Q: The target is a STAS/SEC14 domain-containing protein from Blastopirellula, possibly just one domain of it.

Target sequence: MVSQVDFTIEDDILVAKVSGVWRKPADSLATLQQILEKAEAEDLHQVLYLSEVTGSAPSTLEAHFLGERAAAILGPLVLGYVPVAEREAKLEESVRFITQVAQNRGLLSRQFADQTAARGWLSRQRAG

Starting antibody Fv, numbered sequentially along each chain: VH: QVQLQQSGPELVRPGVSVKISCKGSGYHFTWHAIHWVKQSHAESLEWIGVIKSKNGETNYNQKFKDKATMTVDISSSTAYLELARLTSEDSAIYYCARSVSPDVPLDYWGQGTLVTVSS VL: DIVMTQTPKFLLVSAGDKVTITCKASQSVGNYVTWYQQKPGQSPKLLIYYNEVQYTGVPDRFTGSGYGTDFTFTISTVQAEDLAVYFCQQSESLPSTFGGGTKVEIK

This is the structural model for those sequences.
């Protein structure tokens, strides 16, 4: 497993800082599982996903698969995604597609340019 | 610390029905689904179906649709498998197992419930 | 129903050997294949899911590979505690189906 996840808890939001070099779908699936397990252990439903991941962009087929898996695995959760490292345009485009696929399958998730916007949105989802 | 605790062994006559329980603990019962799996012998695992703990929605293997009924009781965090009109072919170990989502792997399994149908 | 043909049915090996188990699906299942270990008298335990992802706490010697119809499970350096029956499972299409199992015994 080449990706790494560091967890903190801030204002009842599970902050997942994900780092490393993405090489294949397995890296993402392991990360998604760890996020669900931590959220469940802490009884938290709001996740702030801070991505420092670099590397290759997933193919269109891989991105579609990952979007489906994100919705399936993270279904109980509300997810705010923030890219915190400068990345190639192809990787940014893949993340937008993954997010759209997951949303279409019912995951309450959004991508944000910055943490402040993501945290505000997550707090409002907790209230209602 | 996730645990699925199944009810004890059943020794029954042909034609009787049995109801097996599977109590979940150490996790949020409604975040997951419960699958039921039949093991007739060491090299034979058969998927019976899945039930969503949140709302009781089911999907059955058609082979078992007239044999098995799955239910959940959210208040007790317990899933049930009822097997109808038992025959010697129903003698097996029956497992409950949980999944994160319907097409995701079975990460925790109950200890199994041995059902023996005397012939 | 998708048939999962698992081979071999039985392996007798020495500690330190490489174990290779295959499953062939009757139609494509993408990467929706899971591998379980069942030790004598125990419930199955999850080892590998989505074909190649190791479940948390699973030793590195257990790996999976493949895509579509042909899948391989490998124990790189088998240990005495690996005596078990191993099963593949596909979850691409309902009903989910299992391979026939592979019993691994250690000399």
């Amino acid at each position: 497993m080449v990706s790494q996840v560091d967890f903190t808890i801030e204002d009842d939001i599970l902050v997942a800082k994900v780092s490393g070099v993405w090489r294949k779908p397995a890296d993402s699936l392991a990360t998604l599982q760890q996020i669900l397990e931590k959220a469940e252990a802490e009884d938290l439903h709001q996740v702030l996903y801070l991505s420092e991941v670099t590397g290759s962009a997933p193919s269109t087929l891989e991105a579609h698969f990952l979007g489906e898996r994100a919705a399936a695995i993270l279904g109980p959760l509300v997810l705010g995604y923030v890219p915190v490292a400068e990345r190639e345009a192809k990787l940014e485009e893949s993340v937008r597609f993954i997010t759209q696929v997951a949303q279409n399958r019912g995951l309450l998730s959004r991508q944000f340019a910055d943490q402040t916007a993501a945290r505000g949105w997550l707090s409002r989802q907790r209230a209602g | 610390q996730v645990q699925l605790q199944q009810s004890g062994p059943e020794l029954v006559r042909p034609g009787v029905s049995v109801k097996i329980s599977c109590k979940g603990s150490g996790y949020h019962f409604t975040w997951h689904a419960i699958h039921w799996v039949k093991q007739s012998h060491a090299e034979s695992l058969e998927w019976i179906g899945v039930i969503k703990s949140k709302n009781g929605e089911t999907n059955y293997n058609q082979k078992f649709k007239d044999k098995a009924t799955m239910t959940v009781d959210i208040s007790s965090s317990t899933a049930y498998l009822e097997l109808a009109r038992l025959t010697s072919e129903d003698s097996a170990i029956y497992y409950c197992a949980r999944s994160v989502s319907p097409d995701v792997p079975l990460d925790y399994w109950g200890q199994g419930t041995l059902v023996t149908v005397s012939s | 129903d998708i048939v999962m043909t698992q081979t071999p049915k039985f392996l007798l090996v020495s500690a330190g050997d490489k174990v290779t188990i295959t499953c062939k699906a009757s139609q494509s299942v993408g990467n929706y294949v899971t591998w379980y270990q069942q030790k004598p008298g125990q419930s199955p335990k999850l080892l590998i899911y989505y074909n190649e992802v190791q479940y948390t706490g699973v030793p590195d010697r257990f790996t999976g590979s493949g895509y579509g119809t042909d899948f391989t499970f490998t124990i790189s350096t088998v240990q005495a505690e690996d005596l078990a029956v191993y099963f593949c499972q596909q979850s691409e299409s309902l009903p989910s189906t299992f391979g026939g199992g592979t019993k691994v015994e250690i000399k």

A: Every structure and outcome here is inferred from computed predictions, not measured.

Q: What happens with light E52R? Glu52, in CDR-L2, rests against the target's Ala26.

A: It is predicted to diminish binding sharply, and no reliable pose emerges. The target's Lys24 is nearby, so turning a negative side chain positive may cause repulsion.

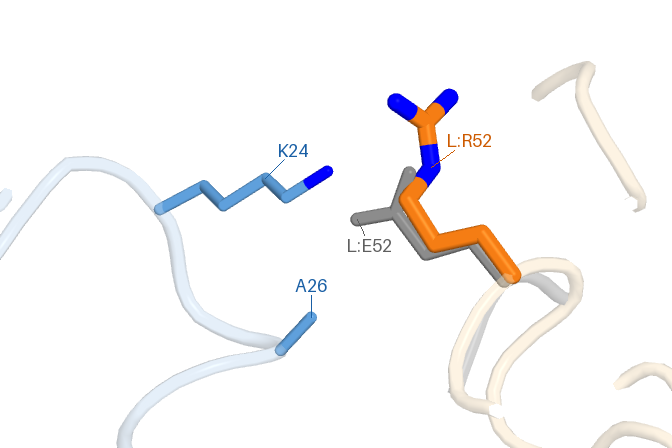
Light E52R overlaid on the earlier pose near Lys24 and Ala26, with the old side chain gray, the new one orange and target residues blue. These views use one predicted model apiece and draw its polar contacts as dashes; some don't hold up in repeat predictions, and the text doesn't count them.

Q: And heavy H32Y with light N31G? In CDR-H1, His32 hydrogen-bonds to the target's Glu40; in CDR-L1, Asn31 leans on its Phe65.

A: The variant ranks lower, with an uncertain pose. Tyrosine may not reproduce histidine's bond, and glycine has no side chain to pack, but either swap could be responsible.

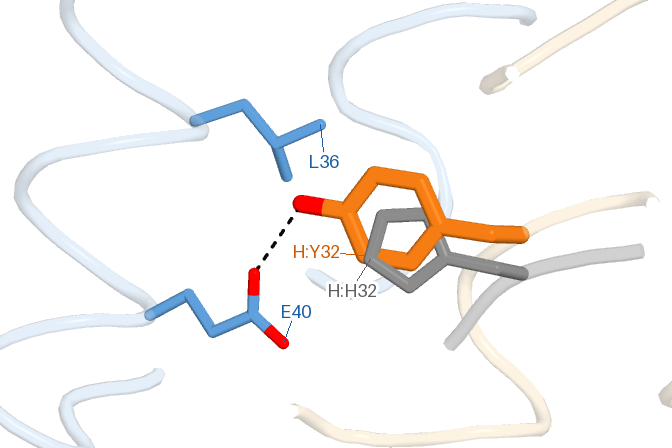
Heavy H32Y beside target Leu36 and Glu40.

Q: What about heavy V100A and D103F, both in CDR-H3? Val100 touches target Leu36 and Ile73, and Asp103 forms a salt bridge with target Arg69.

A: Expected affinity drops steeply, and the model cannot place the antibody with confidence. Shrinking a hydrophobic contact and removing a charge pair could each be costly.

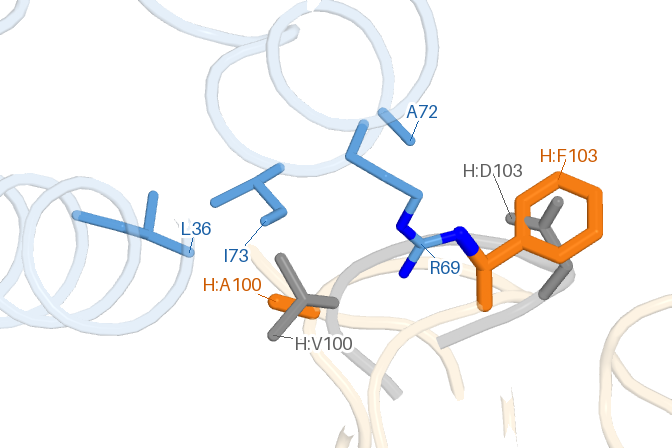
Heavy V100A and D103F with target Leu36, Arg69, Ala72 and Ile73.

Q: Suppose heavy D103F comes with light Y32W instead. Tyr32 packs against target Phe65 and Arg69 and hydrogen-bonds to the latter.

A: This ranks far lower too, without a dependable pose. Both swaps remove a polar partner of Arg69. The two D103F variants suggest that the aspartate matters, though neither isolates it.

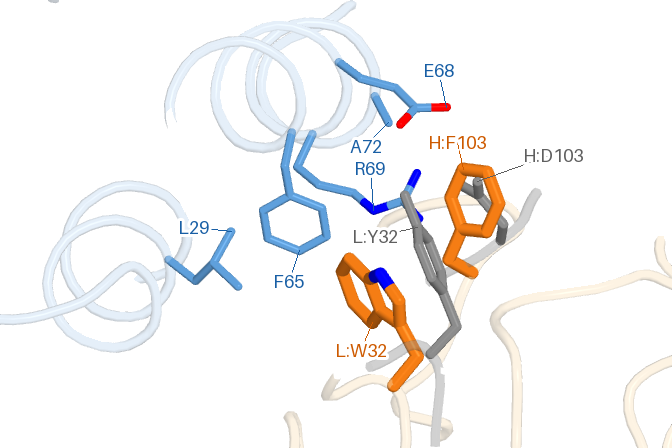
Light Y32W and heavy D103F among target Leu29, Phe65, Glu68, Arg69 and Ala72.

Q: How does heavy H32Y fare alone, replacing the histidine bonded to target Glu40?

A: It is predicted to diminish binding greatly, leaving the pose unresolved. The longer tyrosine probably cannot meet Glu40 as histidine does. Why the loss is milder alongside light N31G is unclear.

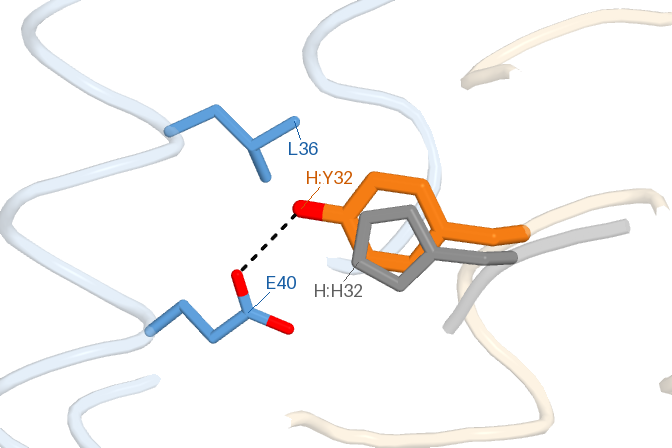
The single swap heavy H32Y near target Leu36 and Glu40.

Q: What does light N31Y do, where asparagine touches target Phe65?

A: It is expected to enhance affinity, and it becomes the baseline. Tyr31 keeps the Phe65 contact and also reaches target Pro25. Aromatic rings pack well against both proline and phenylalanine, which may explain the gain.

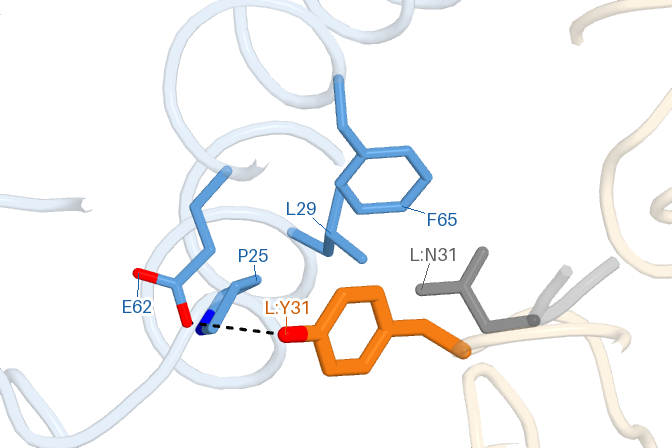
Light N31Y with target Pro25, Leu29, Glu62 and Phe65.

Q: And heavy V100I, at the valine lying against target Leu36 and Ile73?

A: Predicted binding is essentially unchanged, so the baseline keeps valine. Isoleucine only grazes Leu36, and its extra carbon seems to add no useful packing here.

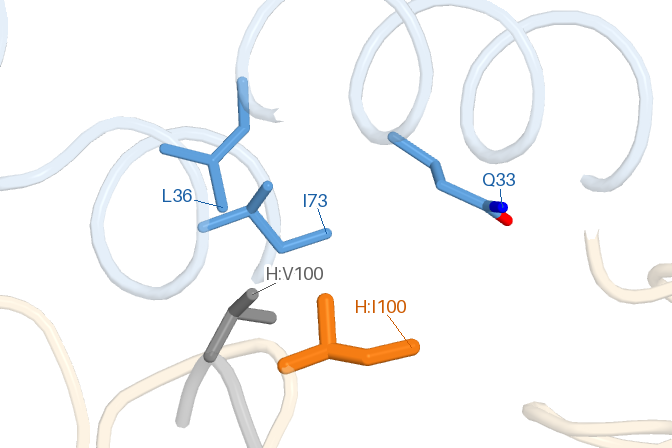
Heavy V100I near target Gln33, Leu36 and Ile73.

Q: What if light Y31S replaces the ring that meets target Pro25 and Phe65?

A: The variant ranks about level, and Tyr31 stays. The pose shifts, with serine just brushing target Lys24 and Ala26. Light Tyr32 loses target Arg69, and heavy Trp31 loses Ala39. However, heavy Val100, light Tyr32 and light Tyr50 pick up target Gln33, Leu29 and Ala30, respectively. These contacts may compensate, so a ring at light 31 appears not to be essential.

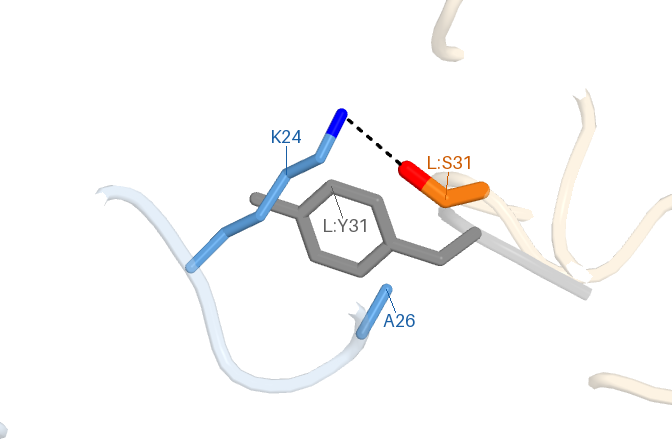
Light Y31S near target Lys24 and Ala26, with the old binder overlaid on the new pose.

Q: How about light Y50R with V53I, in CDR-L2? In the baseline, Tyr50 contacts target Leu29 and Ile73, and Val53 contacts Ala26 and Ala30.

A: Together they are expected to reduce affinity severely, and no trustworthy pose results. Arginine would bring charge to a hydrophobic patch near target Arg69, while isoleucine might crowd the alanines. Their effects cannot be separated.

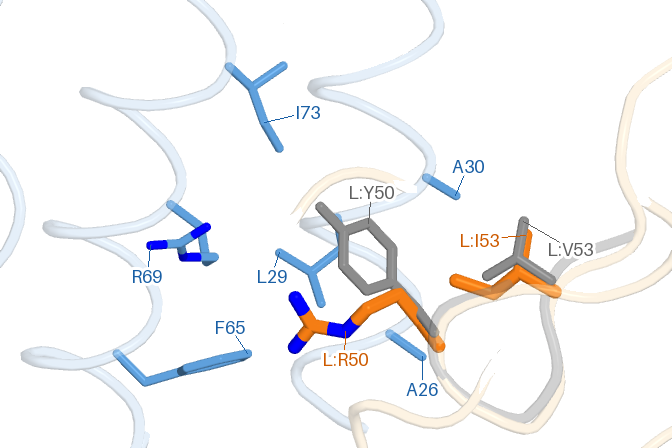
Light Y50R and V53I overlaid on the earlier pose, with target Ala26, Leu29, Ala30, Phe65, Arg69 and Ile73.

Q: And light E52Y? In this baseline, Glu52 touches target Ala26 and forms a salt bridge with Lys24.

A: It ranks lower. Tyrosine settles against target Pro25, giving up the salt bridge. Light Tyr32 gains a hydrogen bond to target Glu68, light Tyr67 reaches Leu61, and heavy His28 trades its bond to Asp43 for one to Glu40's backbone. As with E52R, losing the negative charge near Lys24 is a plausible cause.

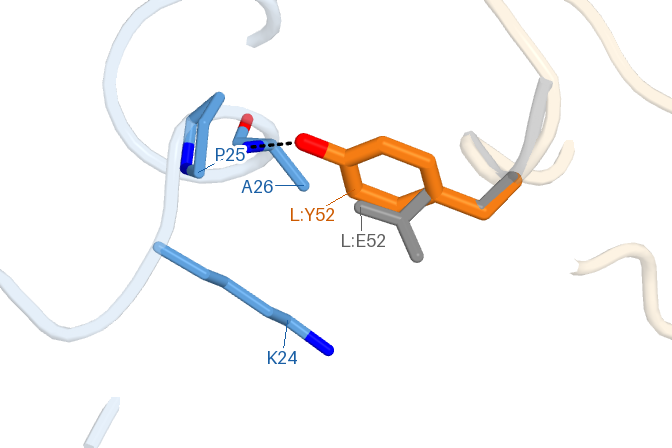
Light E52Y with target Lys24, Pro25 and Ala26, the old binder overlaid on the new pose.

Q: What comes of light Y31I with Y50L? Tyr31 covers target Pro25 and Phe65, and Tyr50 covers Leu29 and Ile73.

A: The pair is predicted to diminish binding substantially. Ile31 meets only target Ala26, and Leu50 only Leu29. Heavy Val100 gains target Gln33, but light Tyr32 loses Arg69 and heavy Trp31 loses Ala39. Since serine is tolerated at light 31, suspicion falls on losing Tyr50's broad ring, though that swap is not isolated.

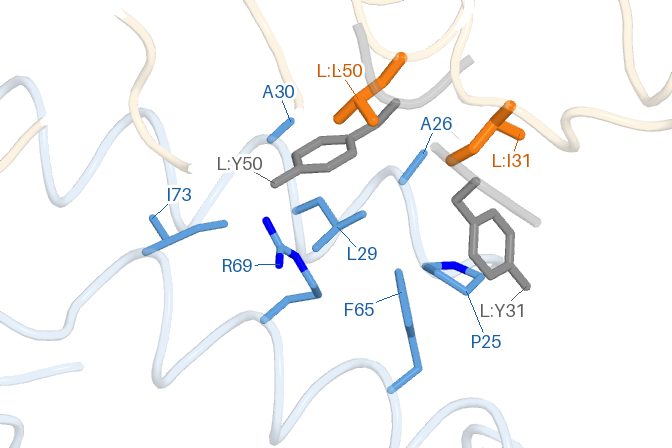
Light Y50L and Y31I with target Pro25, Ala26, Leu29, Ala30, Phe65, Arg69 and Ile73.

Q: What about heavy W31S with light Y49I? Trp31 lies among target Leu36, Ala39, Glu40, His45, Pro76 and Leu77, while Tyr49, in the framework, touches Gln33.

A: The variant ranks much lower and has no convincing pose. Serine would leave the tryptophan's largely hydrophobic pocket empty. That seems the likelier cause, although Y49I may contribute.

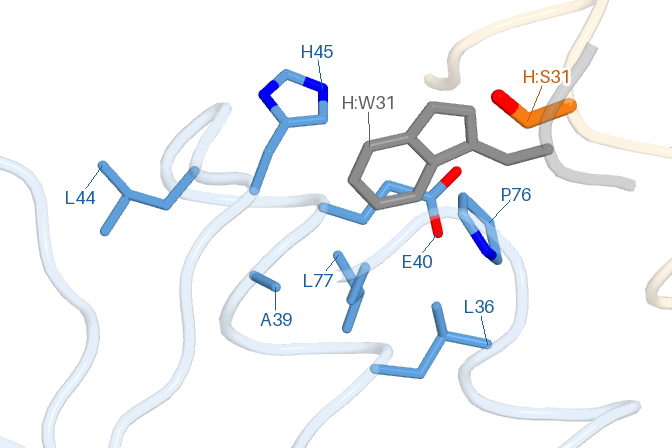
Heavy W31S among target Leu36, Ala39, Glu40, Leu44, His45, Pro76 and Leu77.

Q: And light Y31F with Y50Q, changing the tyrosine on target Pro25 and Phe65 and the one on Leu29 and Ile73?

A: Expected affinity falls a long way, and the pose is uncertain. Phenylalanine preserves the ring at light 31, whereas glutamine removes it at light 50. That again points toward Tyr50, without proving it.

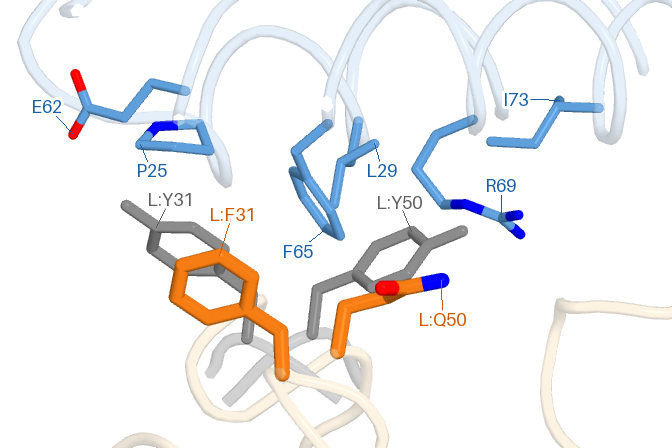
Light Y50Q and Y31F with target Pro25, Leu29, Glu62, Phe65, Arg69 and Ile73.

Q: How does heavy S101A with light Y32R fare? Ser101 touches target Ala72; Tyr32 packs against Phe65 and Arg69 and hydrogen-bonds to Arg69.

A: This variant is predicted to boost binding, and both swaps join the baseline. Ala101 still meets Ala72. Arg32 keeps Phe65 and forms a salt bridge with target Glu68, despite sitting near the positive Arg69. The new charge pair may drive the gain, but so might the nonpolar match between alanines.

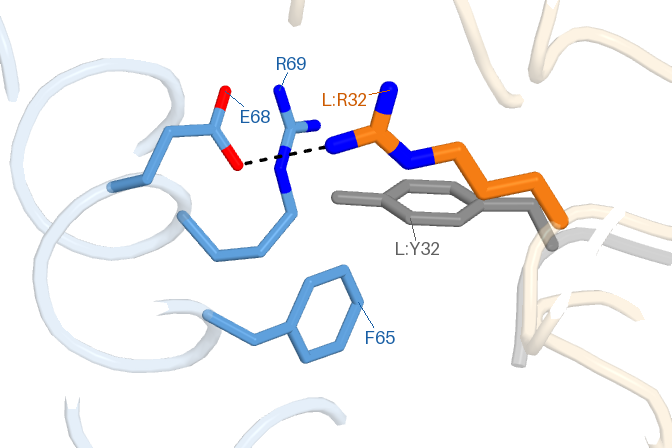
Light Y32R with target Phe65, Glu68 and Arg69.

Q: What about heavy V100I with V104S? Val100 contacts target Leu36 and Ile73, while Val104, also in CDR-H3, has no consistent target contact.

A: It ranks higher, and both swaps carry forward. Ile100 holds Leu36 and Ile73 and extends to target Pro76, while Ser104 hydrogen-bonds to Arg69. V100I alone is neutral on the earlier baseline, which hints that serine matters, but isoleucine also packs more fully here.

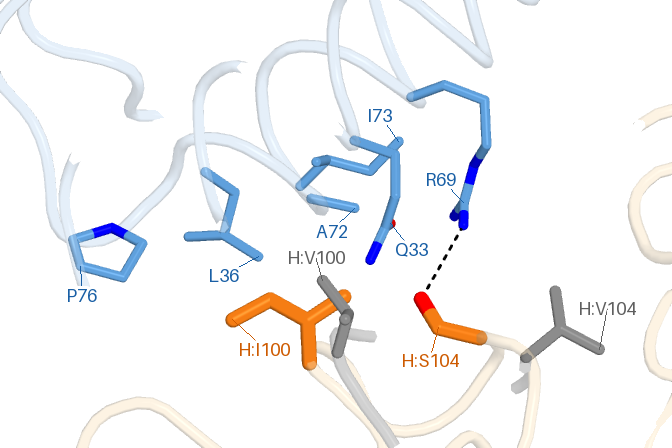
Heavy V100I and V104S with target Gln33, Leu36, Arg69, Ala72, Ile73 and Pro76.

Q: And heavy D107H with light Y31D? Asp107, in CDR-H3, skims target Gln33, and Tyr31 rests on Pro25 and Phe65.

A: They are expected to reduce affinity greatly, so the baseline stands. His107 only brushes target Gln33 and Glu37, and Asp31 only Lys24 and Ala26. Heavy Arg98 and light Glu52 gain salt bridges with target Glu40 and Arg23, and heavy Ile100 reaches Gln33. But light Arg32 loses Glu68, and heavy Ser104 loses Arg69. Those losses may outweigh the gains, and either swap could trigger them.

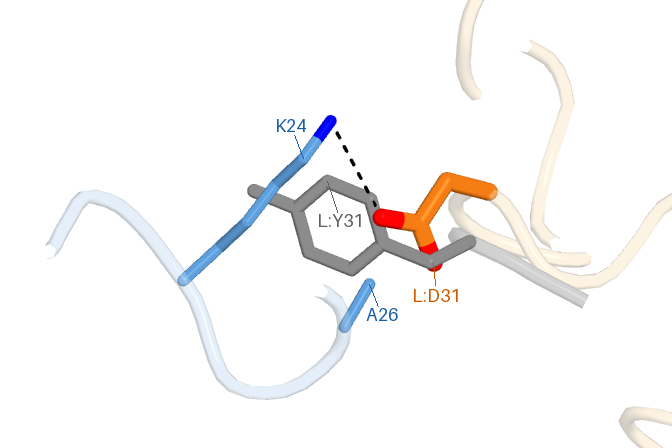
Light Y31D near target Lys24 and Ala26, with the old binder overlaid on the new pose.

Q: Which design is best overall?

A: The one carrying heavy V100I, S101A and V104S with light N31Y and Y32R. It ranks far higher than the start, and its interface is confidently predicted.

Its sequence: VH: QVQLQQSGPELVRPGVSVKISCKGSGYHFTWHAIHWVKQSHAESLEWIGVIKSKNGETNYNQKFKDKATMTVDISSSTAYLELARLTSEDSAIYYCARSIAPDSPLDYWGQGTLVTVSS VL: DIVMTQTPKFLLVSAGDKVTITCKASQSVGYRVTWYQQKPGQSPKLLIYYNEVQYTGVPDRFTGSGYGTDFTFTISTVQAEDLAVYFCQQSESLPSTFGGGTKVEIK

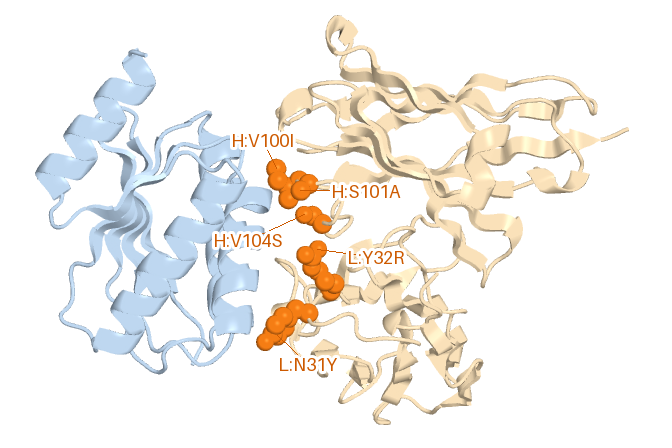
The whole final complex, with the target pale blue, the binder pale orange and side chains that differ from the start as orange spheres.

Q: What does this target want from a binder?

A: On the heavy chain, the predictions favor a large aromatic at 31 for the pocket around target Leu36, Pro76 and Leu77, and histidines at 28 and 32 for Asp43 and Glu40. They also favor a branched hydrophobic residue at 100 against Leu36 and Ile73, a small one at 101 facing Ala72, and Asp103 and Ser104 as partners for Arg69.

On the light chain, they favor Arg32 for target Glu68, a tyrosine at 50 over Leu29, and a negative charge at 52 near Lys24. Tyrosine suits light 31, against Pro25 and Phe65, although serine does about as well in a shifted pose.

The clearest things to avoid are tyrosine at heavy 32 and arginine or tyrosine at light 52. On the weaker evidence of paired swaps, the predictions also argue against shrinking heavy Trp31, removing light Tyr50's ring or replacing heavy Asp103 with phenylalanine.